Biochemist: The target is an HTH MerR-type domain-containing protein from Leuconostoc: MQTYSASELARIFKITKYAIRHYVDKQLLMPLKDEASGYYIFSETDLYKLYQVISFRKIGYSINSIKELLIQNDHANTFKIAEQKIQDQIDELIQIKHSIQDIIQAQTNTQLNEIYFCEKEDRFLTKIPENLLDKGYVNLLEATKTELVQLENIYYIINKNSSYVLCIAGQSDKYDYKLSSGTYACKDVLVKDEKSLNRQIEMFSNDNFIQSKLISGNSELFCYENIFKSLAYNEGTVFTIEVEL

The starting nanobody, numbered sequentially, is: EVQLVESGGGLVQPGGSLRLSCAASGVTSSSRFVGWFRQAPGKGREFVATHRRNKKTERTNYADSVKGRFTISRDNAGNSVYLQMNSLRAEDTAVYYCLFLDYVESYDNPLDAYWGQGTQVTVSS

Here is the predicted structure of the unmutated complex.
């Protein structure tokens, strides 16, 4: 049966003896103590347990959470939860990457005020409940409590009477509106207020090319704030106005 | 370099027919989106017909003013686009432009748009 000293474990895992002593003090490791010398004696089971502790610490678990997970005899569920936590972090990093890409695109002088064309995937939208709106603005505190995503683009579905339906991203199996995959005509505009946005929407809709599509094709007009493109400018907000071709 | 050449325009009497062609050169793969637009004197370009193709589906759209009279098509290789115009009317008089949108591998990036030089269609008695 192989045994290890604290010094040996510290060397194996490239951690300090203080970290090992801390884990013993917190009852994450329960080594035997040699009564004659007073030194701790670690088994191979303790080595595997230390490996697990270090692994959970790397993904952001607290020592108390690790202690509770390792005491419970449901390791399969524990690793499933850990996998989901990592996937959530990956998803967050992907969003940050996309945000940085949008900033880079804006800094390389993406042409404002010109119609361009994009291929889009299906986009699913959910109406923002009226109890989350305060004087026409989203109440971020209440939106956070109800698990709405905090930094998503707000979509404005534009009705014929110039009123808006405010939406956020939804899921493919639970949505109020679907923006179908296809080719879209798009325009990025920098605006300072709602009146300026309404004027830009009117100018877009009155373009003969766009107007003919809106009238003839039963296409809906919509826009959304691009928060990260907006960061490239000191004042104002970038909105993208779209219609399906 | 991508170049688009329209042909097949001309003078025609009301009720007549024309077939417009748009030949693309310098294209390395077929475009997923092609279309015909027109510009009457003193007006901006307006939608006439579009054709979108992906791996599983094809979709055509027509302006209401031309539905049932005009038909967009393309060859199997995707290098040429056609507009069959039947039952022509005076209001169809315009310069007709073809549009090719370049194929891209990822979504949400701007597509390169290529317009032809235009071909005149005149419908008069």
């Amino acid at each position: 049966m192989q045994t290890y000293s604290a010094s040996e474990l510290a060397r194996i895992f490239k951690i300090t003896k203080y970290a090992i002593r801390h884990y013993v003090d917190k009852q994450l490791l329960m080594p035997l103590k040699d009564e004659a010398s007073g030194y701790y004696i670690f088994s191979e089971t303790d080595l595997y347990k230390l490996y697990q502790v270090i692994s959970f610490r790397k993904i952001g678990y607290s020592i108390n959470s690790i202690k509770e997970l390792l005491i419970q005899n449901d390791h399969a569920n524990t690793f499933k939860i850990a996998e989901q936590k990592i996937q959530d972090q990956i998803d967050e990093l992907i969003q940050i990457k996309h945000s940085i890409q949008d900033i880079i695109q804006a800094q390389t002088n993406t042409q404002l005020n010109e119609i361009y064309f994009c291929e889009k995937e299906d986009r699913f939208l959910t109406k923002i409940p009226e109890n989350l709106l305060d004087k026409g603005y989203v109440n971020l505190l209440e939106a956070t409590k109800t698990e709405l995503v905090q930094l998503e683009n707000i979509y404005y579905i534009i009705n014929k009477n110039s009123s808006y339906v405010l939406c956020i991203a939804g899921q493919s199996d639970k949505y109020d509106y679907k923006l179908s995959s296809g080719t879209y005509a798009c325009k990025d505009v920098l605006v300072k207020d709602e009146k300026s946005l309404n004027r830009q929407i009117e100018m877009f809709s009155n373009d003969n090319f766009i107007q003919s599509k809106l009238i003839s094709g039963n296409s809906e007009l919509f826009c959304y704030e691009n928060i990260f493109k907006s960061l490239a400018y000191n004042e104002g907000t970038v909105f993208t106005i779209e219609v399906e071709l | 370099e991508v170049q688009l050449v329209e042909s097949g325009g001309g003078l025609v009497q009301p009720g007549g027919s024309l077939r417009l062609s748009c030949a693309a050169s310098g294209v390395t793969s077929s475009s997923r989106f092609v279309g015909w637009f027109r510009q009457a004197p003193g007006k901006g370009r307006e939608f006439v017909a579009t054709h979108r193709r992906n791996k599983k589906t094809e979709r055509t759209n027509y302006a209401d003013s031309v539905k049932g009279r005009f038909t967009i098509s393309r060859d199997n290789a995707g290098n040429s686009v056609y507009l069959q115009m039947n039952s022509l009317r005076a209001e169809d008089t315009a310069v007709y432009y073809c549009l090719f949108l370049d194929y891209v591998e990822s979504y949400d990036n701007p597509l390169d748009a290529y317009w032809g030089q235009g071909t005149q269609v005149t419908v008069s008695s």

Where does it sit?

Structural biologist: Its CDR3 runs along the target strand from Y116 to K120, while CDR1 and CDR2 cover target G182, T183, E244 and L245. The framework meets the target helix bearing F209 and S212. All structures and binding effects here are computed, and none has been tested experimentally.

Biochemist: Round one swaps R to Y at position 52 in CDR2 and S to G at 106 in CDR3.

Structural biologist: Predicted affinity falls sharply, and no reliable pose emerges. Binder R52 loses its salt bridge to target E119, while S106 has no steady contact to lose. Neither swap can be blamed separately. The starting design remains the template for further swaps.

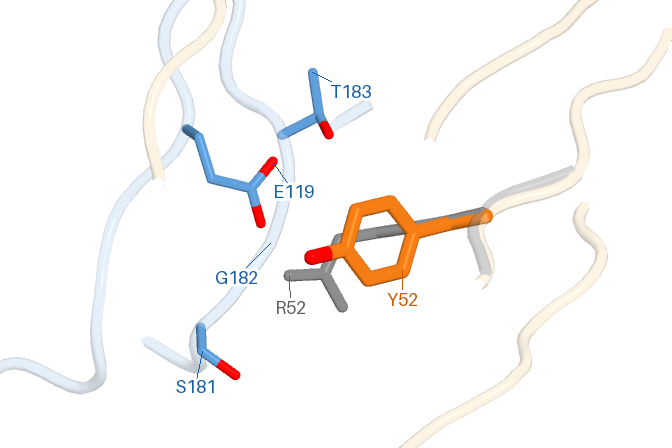
R to Y at 52, overlaid on the earlier pose near target E119 and G182, with the old side chain gray, the new orange and target residues blue. In every panel, a dashed line is a polar contact in that particular model; the text counts only contacts that most of the models share.

Biochemist: What about L to F at 101, Y to Q at 107 and A to P at 113, all in CDR3?

Structural biologist: Predicted binding is essentially unchanged, so the template stays. Binder F101 reaches beyond target F117 to T183 and L245, and P113 still touches F117. Q107 keeps only target E121, losing E119 and K120. Gains and losses may cancel.

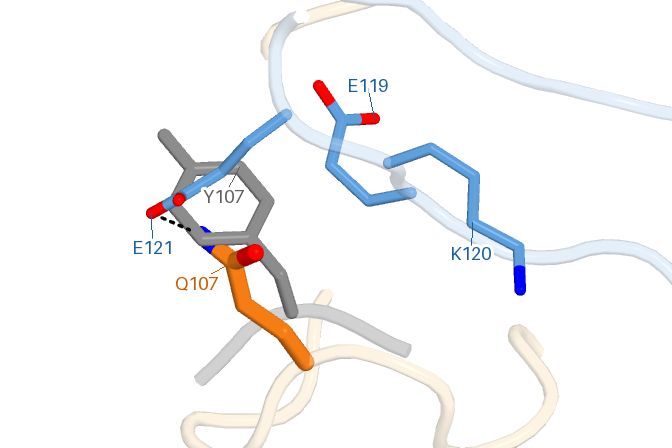
Y to Q at 107, beside target E119, K120 and E121.

Biochemist: And R to N at 52, L to N at 101 and Y to R at 107?

Structural biologist: The variant scores far below the template and is dropped. No dependable pose explains why, but asparagine cannot replace the salt bridge to target E119 and probably suits the aromatic face of F117 less than leucine does.

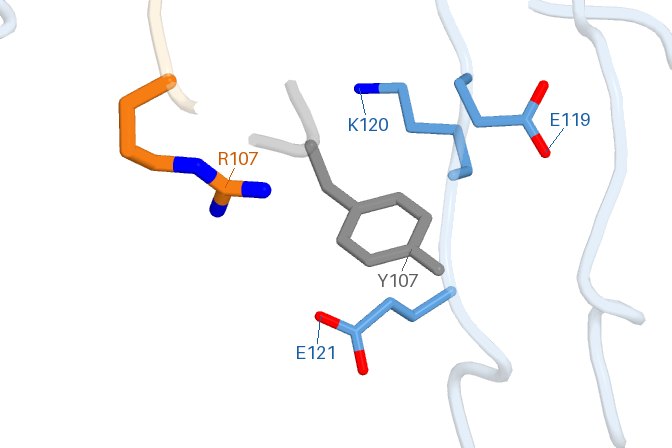
Y to R at 107, overlaid on the earlier pose near target E119, K120 and E121.

Biochemist: Next is R to Y at 52 again, with Y to P at 103 and P to L at 110 in CDR3.

Structural biologist: The modelled interface improves, making this the template. Binder Y52 hydrogen-bonds to target E119, and R32 in CDR1 takes over the salt bridge. L110 rests on target Y116 as proline did, while position 103 makes no steady contact. Given round one, tyrosine's effect apparently depends on the accompanying CDR3 swaps.

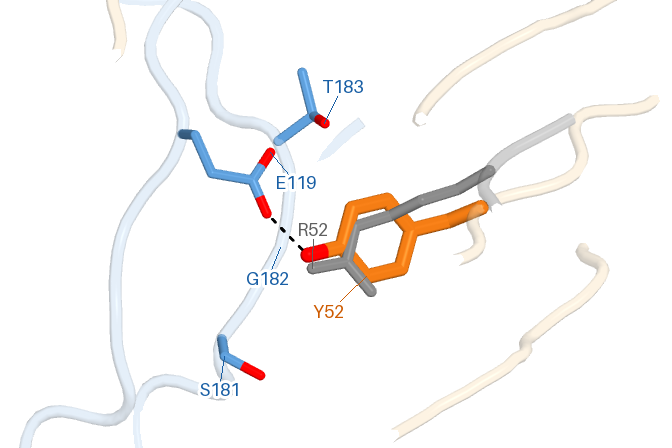
R to Y at 52, beside target E119, S181, G182 and T183.

Biochemist: From there, R to I at 32, with L to V at 99 and L to F at 101 in CDR3?

Structural biologist: Predicted binding is greatly reduced, with no credible pose, and we keep the template. Isoleucine removes the new salt bridge to target E119, but binder L99, despite lacking steady target contact, might support the loop. The cause stays open.

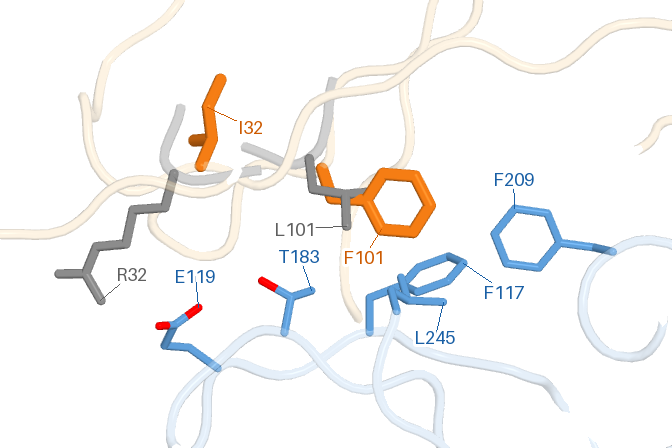
R to I at 32 and L to F at 101, overlaid on the earlier pose near target F117 and E119.

Biochemist: How about F to Q at 33 in CDR1, with N to M at 54 and R to Y at 59 in CDR2?

Structural biologist: This set is predicted to diminish binding severely and is discarded. In the template, binder F33 covers target T183 and L245, N54 grazes E119 and S181, and R59 bonds to E244 and the S181 backbone. Losing that charge pair may contribute, though the pose is too uncertain to tell.

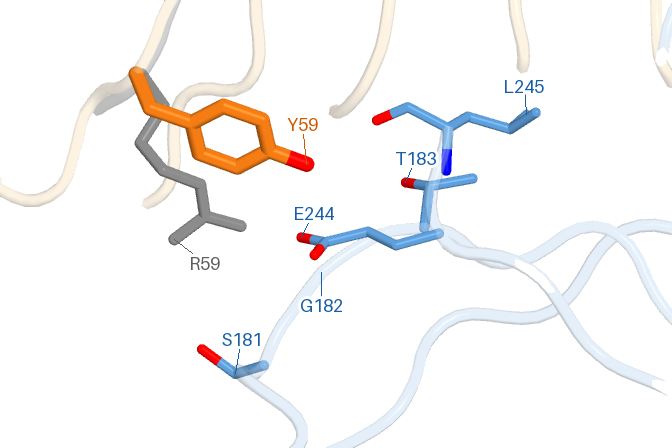
R to Y at 59, overlaid on the earlier pose near target S181 and E244.

Biochemist: And F to E at 33, R to K at 59 and L to Y at 101?

Structural biologist: Predicted affinity again falls steeply, without a trustworthy pose, so nothing carries forward. Lysine keeps the charge but offers fewer hydrogen bonds than arginine. Binder E33 could also be uncomfortable near acidic target E119 and E244.

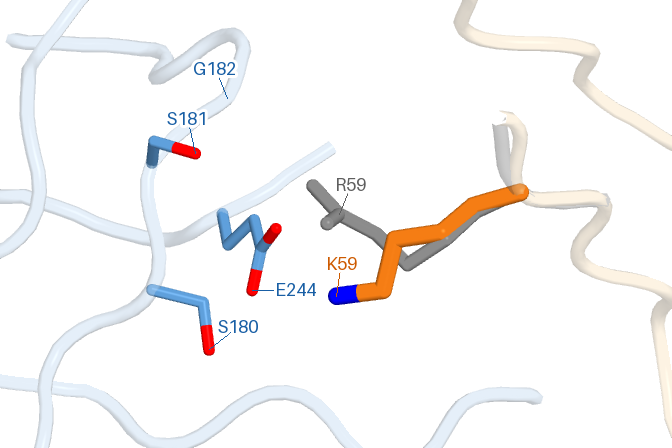
R to K at 59, overlaid on the earlier pose near target S181 and E244.

Biochemist: Round eight has F to S at 33, with E to P at 105 and S to G at 106 in CDR3.

Structural biologist: It scores above the template and replaces it. Binder S33 gives up touching target L245 but hydrogen-bonds to T183, while binder T50 and N61 gain bonds to the L245 backbone. A small side chain may let these partners approach. The CDR3 swaps make no steady contacts but could reshape the loop.

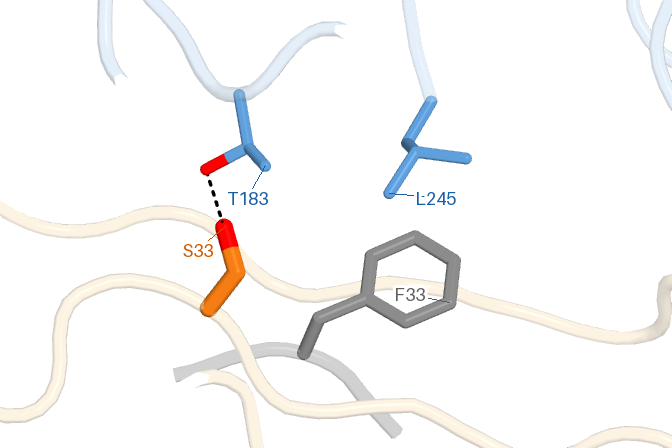
F to S at 33, beside target T183 and L245.

Biochemist: Then Y to Q at 107, D to G at 108 and A to P at 113, within CDR3?

Structural biologist: Predicted binding is improved, and all three join the template. Binder 107, lately against target Q105, moves to T108. Binder G108 brushes target I104 where aspartate had no steady partner, and P113 stays on F117. Binder N109 adds a bond to the target E119 backbone, perhaps because glycine eases the turn.

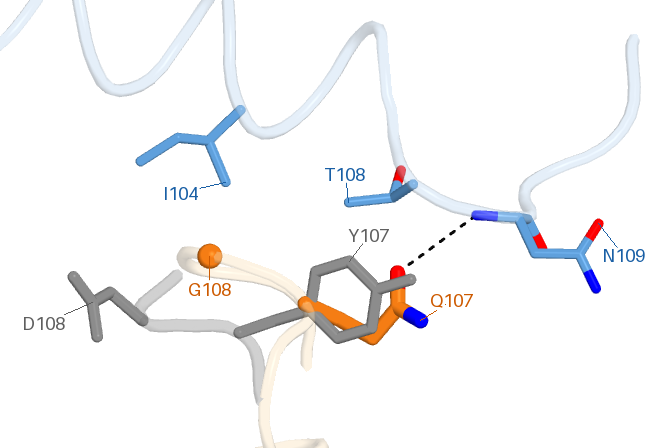
Y to Q at 107 and D to G at 108 near target I104 and T108, with the old binder overlaid on the new pose.

Biochemist: What of R to A at 32 and D to I at 102 in CDR3?

Structural biologist: The pair is predicted to boost binding and is kept. Alanine surrenders the salt bridge and only skims target E119 and T183, but binder Y52 now packs against both, possibly using the freed space. Position 102 has no steady contact either way. That salt bridge therefore seems dispensable here.

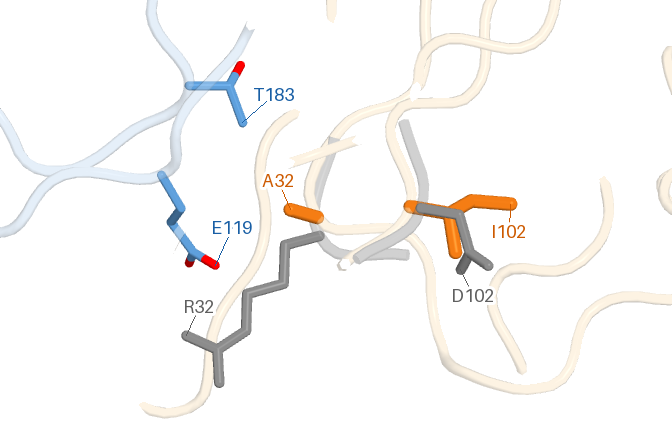
R to A at 32 and D to I at 102, with target E119 and T183.

Biochemist: Now V to M at 34 in CDR1, K to D at 55 in CDR2 and L to F at 101.

Structural biologist: The modelled interface deteriorates drastically, leaving no convincing pose, so the template stands. Binder V34 and K55 have no steady target contacts to explain this. Reversing a charge near an acidic target patch is one possibility.

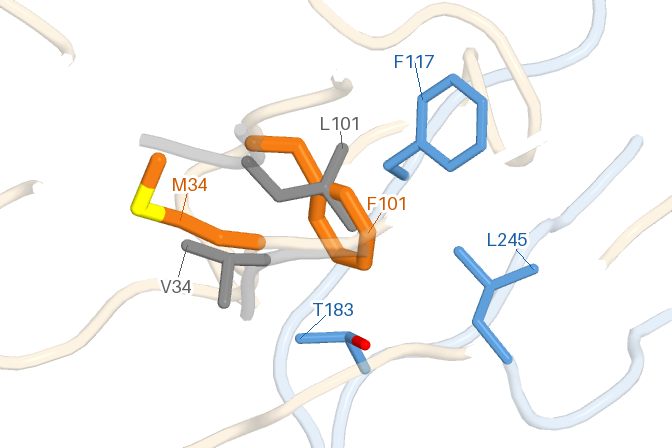
V to M at 34 and L to F at 101, overlaid on the earlier pose near target F117, T183 and L245.

Biochemist: And R to Y at 59, with N to T at 109 and L to H at 110 in CDR3?

Structural biologist: Predicted affinity falls, and these are set aside. Binder Y59 hydrogen-bonds to target E244 but loses the salt bridge and the S181 bond. T109 retains the bonds to target E119 but lets go of Q105 and C118. H110 adds target C118 to Y116, apparently without compensating.

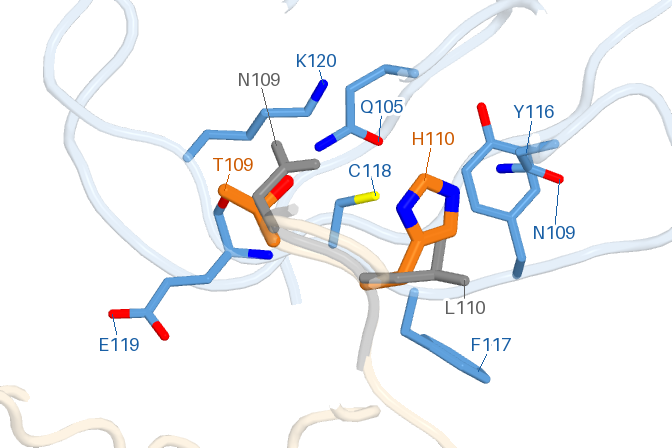
N to T at 109 and L to H at 110, near target Q105, Y116, C118 and E119.

Biochemist: What happens with S to L at 29 in CDR1 and L to F at 101?

Structural biologist: It scores level with the template, which stays. Position 29 makes no steady contact. Binder F101 adds target L245 to F117 and T183, but Y52 loses T183, suggesting a trade.

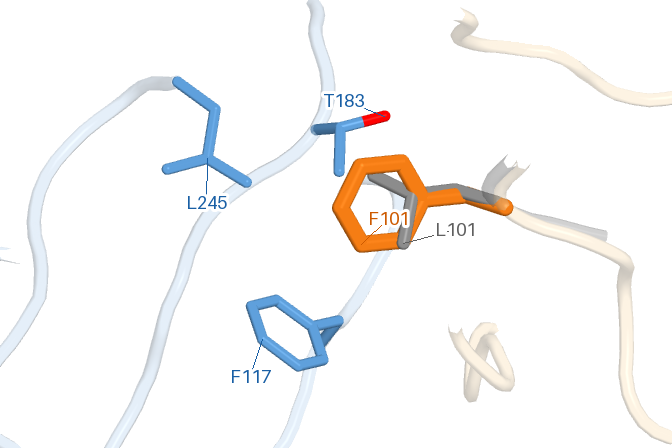
L to F at 101, beside target F117, T183 and L245.

Biochemist: The same pair, plus D to Q at 112 in CDR3?

Structural biologist: Predicted binding is about the same, so we retain the template. Neither residue at 112 steadily touches the target, and that charge seems unimportant. Binder F101 and Y52 repeat their trade.

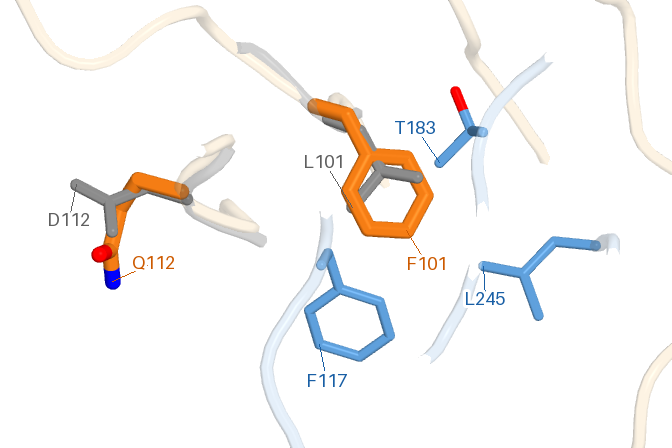
L to F at 101 and D to Q at 112, with target F117, T183 and L245.

Biochemist: And S to P at 31 in CDR1, V to M at 34 and L to F at 101?

Structural biologist: The modelled interface holds steady, and the template is unaltered. Binder 31 and 34 stay out of steady contact, while F101 again reaches target L245. Tolerating M34 and F101 together casts suspicion on D55 in round eleven, though P31 complicates the comparison.

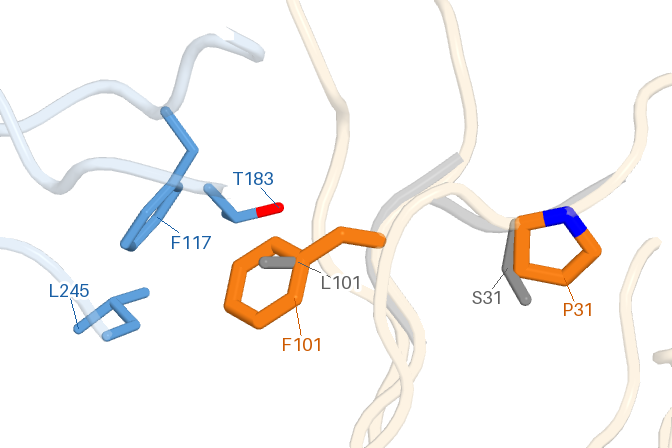
S to P at 31 and L to F at 101, with target F117, T183 and L245.

Biochemist: Which design comes out best?

Structural biologist: The round ten template, combining the swaps from rounds four, eight, nine and ten. It scores far above the start, with moderate confidence in its predicted interface: EVQLVESGGGLVQPGGSLRLSCAASGVTSSSASVGWFRQAPGKGREFVATHYRNKKTERTNYADSVKGRFTISRDNAGNSVYLQMNSLRAEDTAVYYCLFLIPVPGQGNLLDPYWGQGTQVTVSS

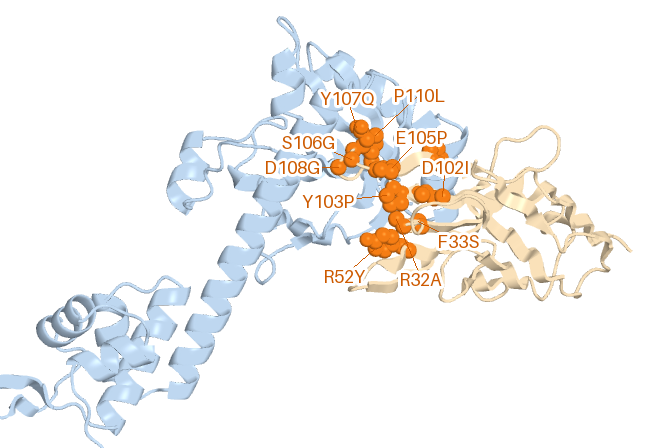
The final complex, with the target pale blue, the binder pale orange and side chains differing from the start as orange spheres.

Biochemist: So what does this target want?

Structural biologist: The predictions favor a CDR3 that pairs backbones with target F117 and E119 through binder L111 and N109, with nonpolar residues at 101, 110 and 113 covering target Y116 and F117. Around target E119 and T183, they favor binder Y52 alongside small residues at 32 and 33, with serine supplying a hydrogen bond. Binder R59 pairs with target E244, and T50 and N61 hold the L245 backbone. The framework aromatics F37, F47 and W115, never varied, cover the target's F209 helix.

Designs that replace binder R59, put N or Y at 101 or put D at 55 all score lower, while F at 101 brings no predicted gain. Every swap comes with others, so these preferences belong to combinations.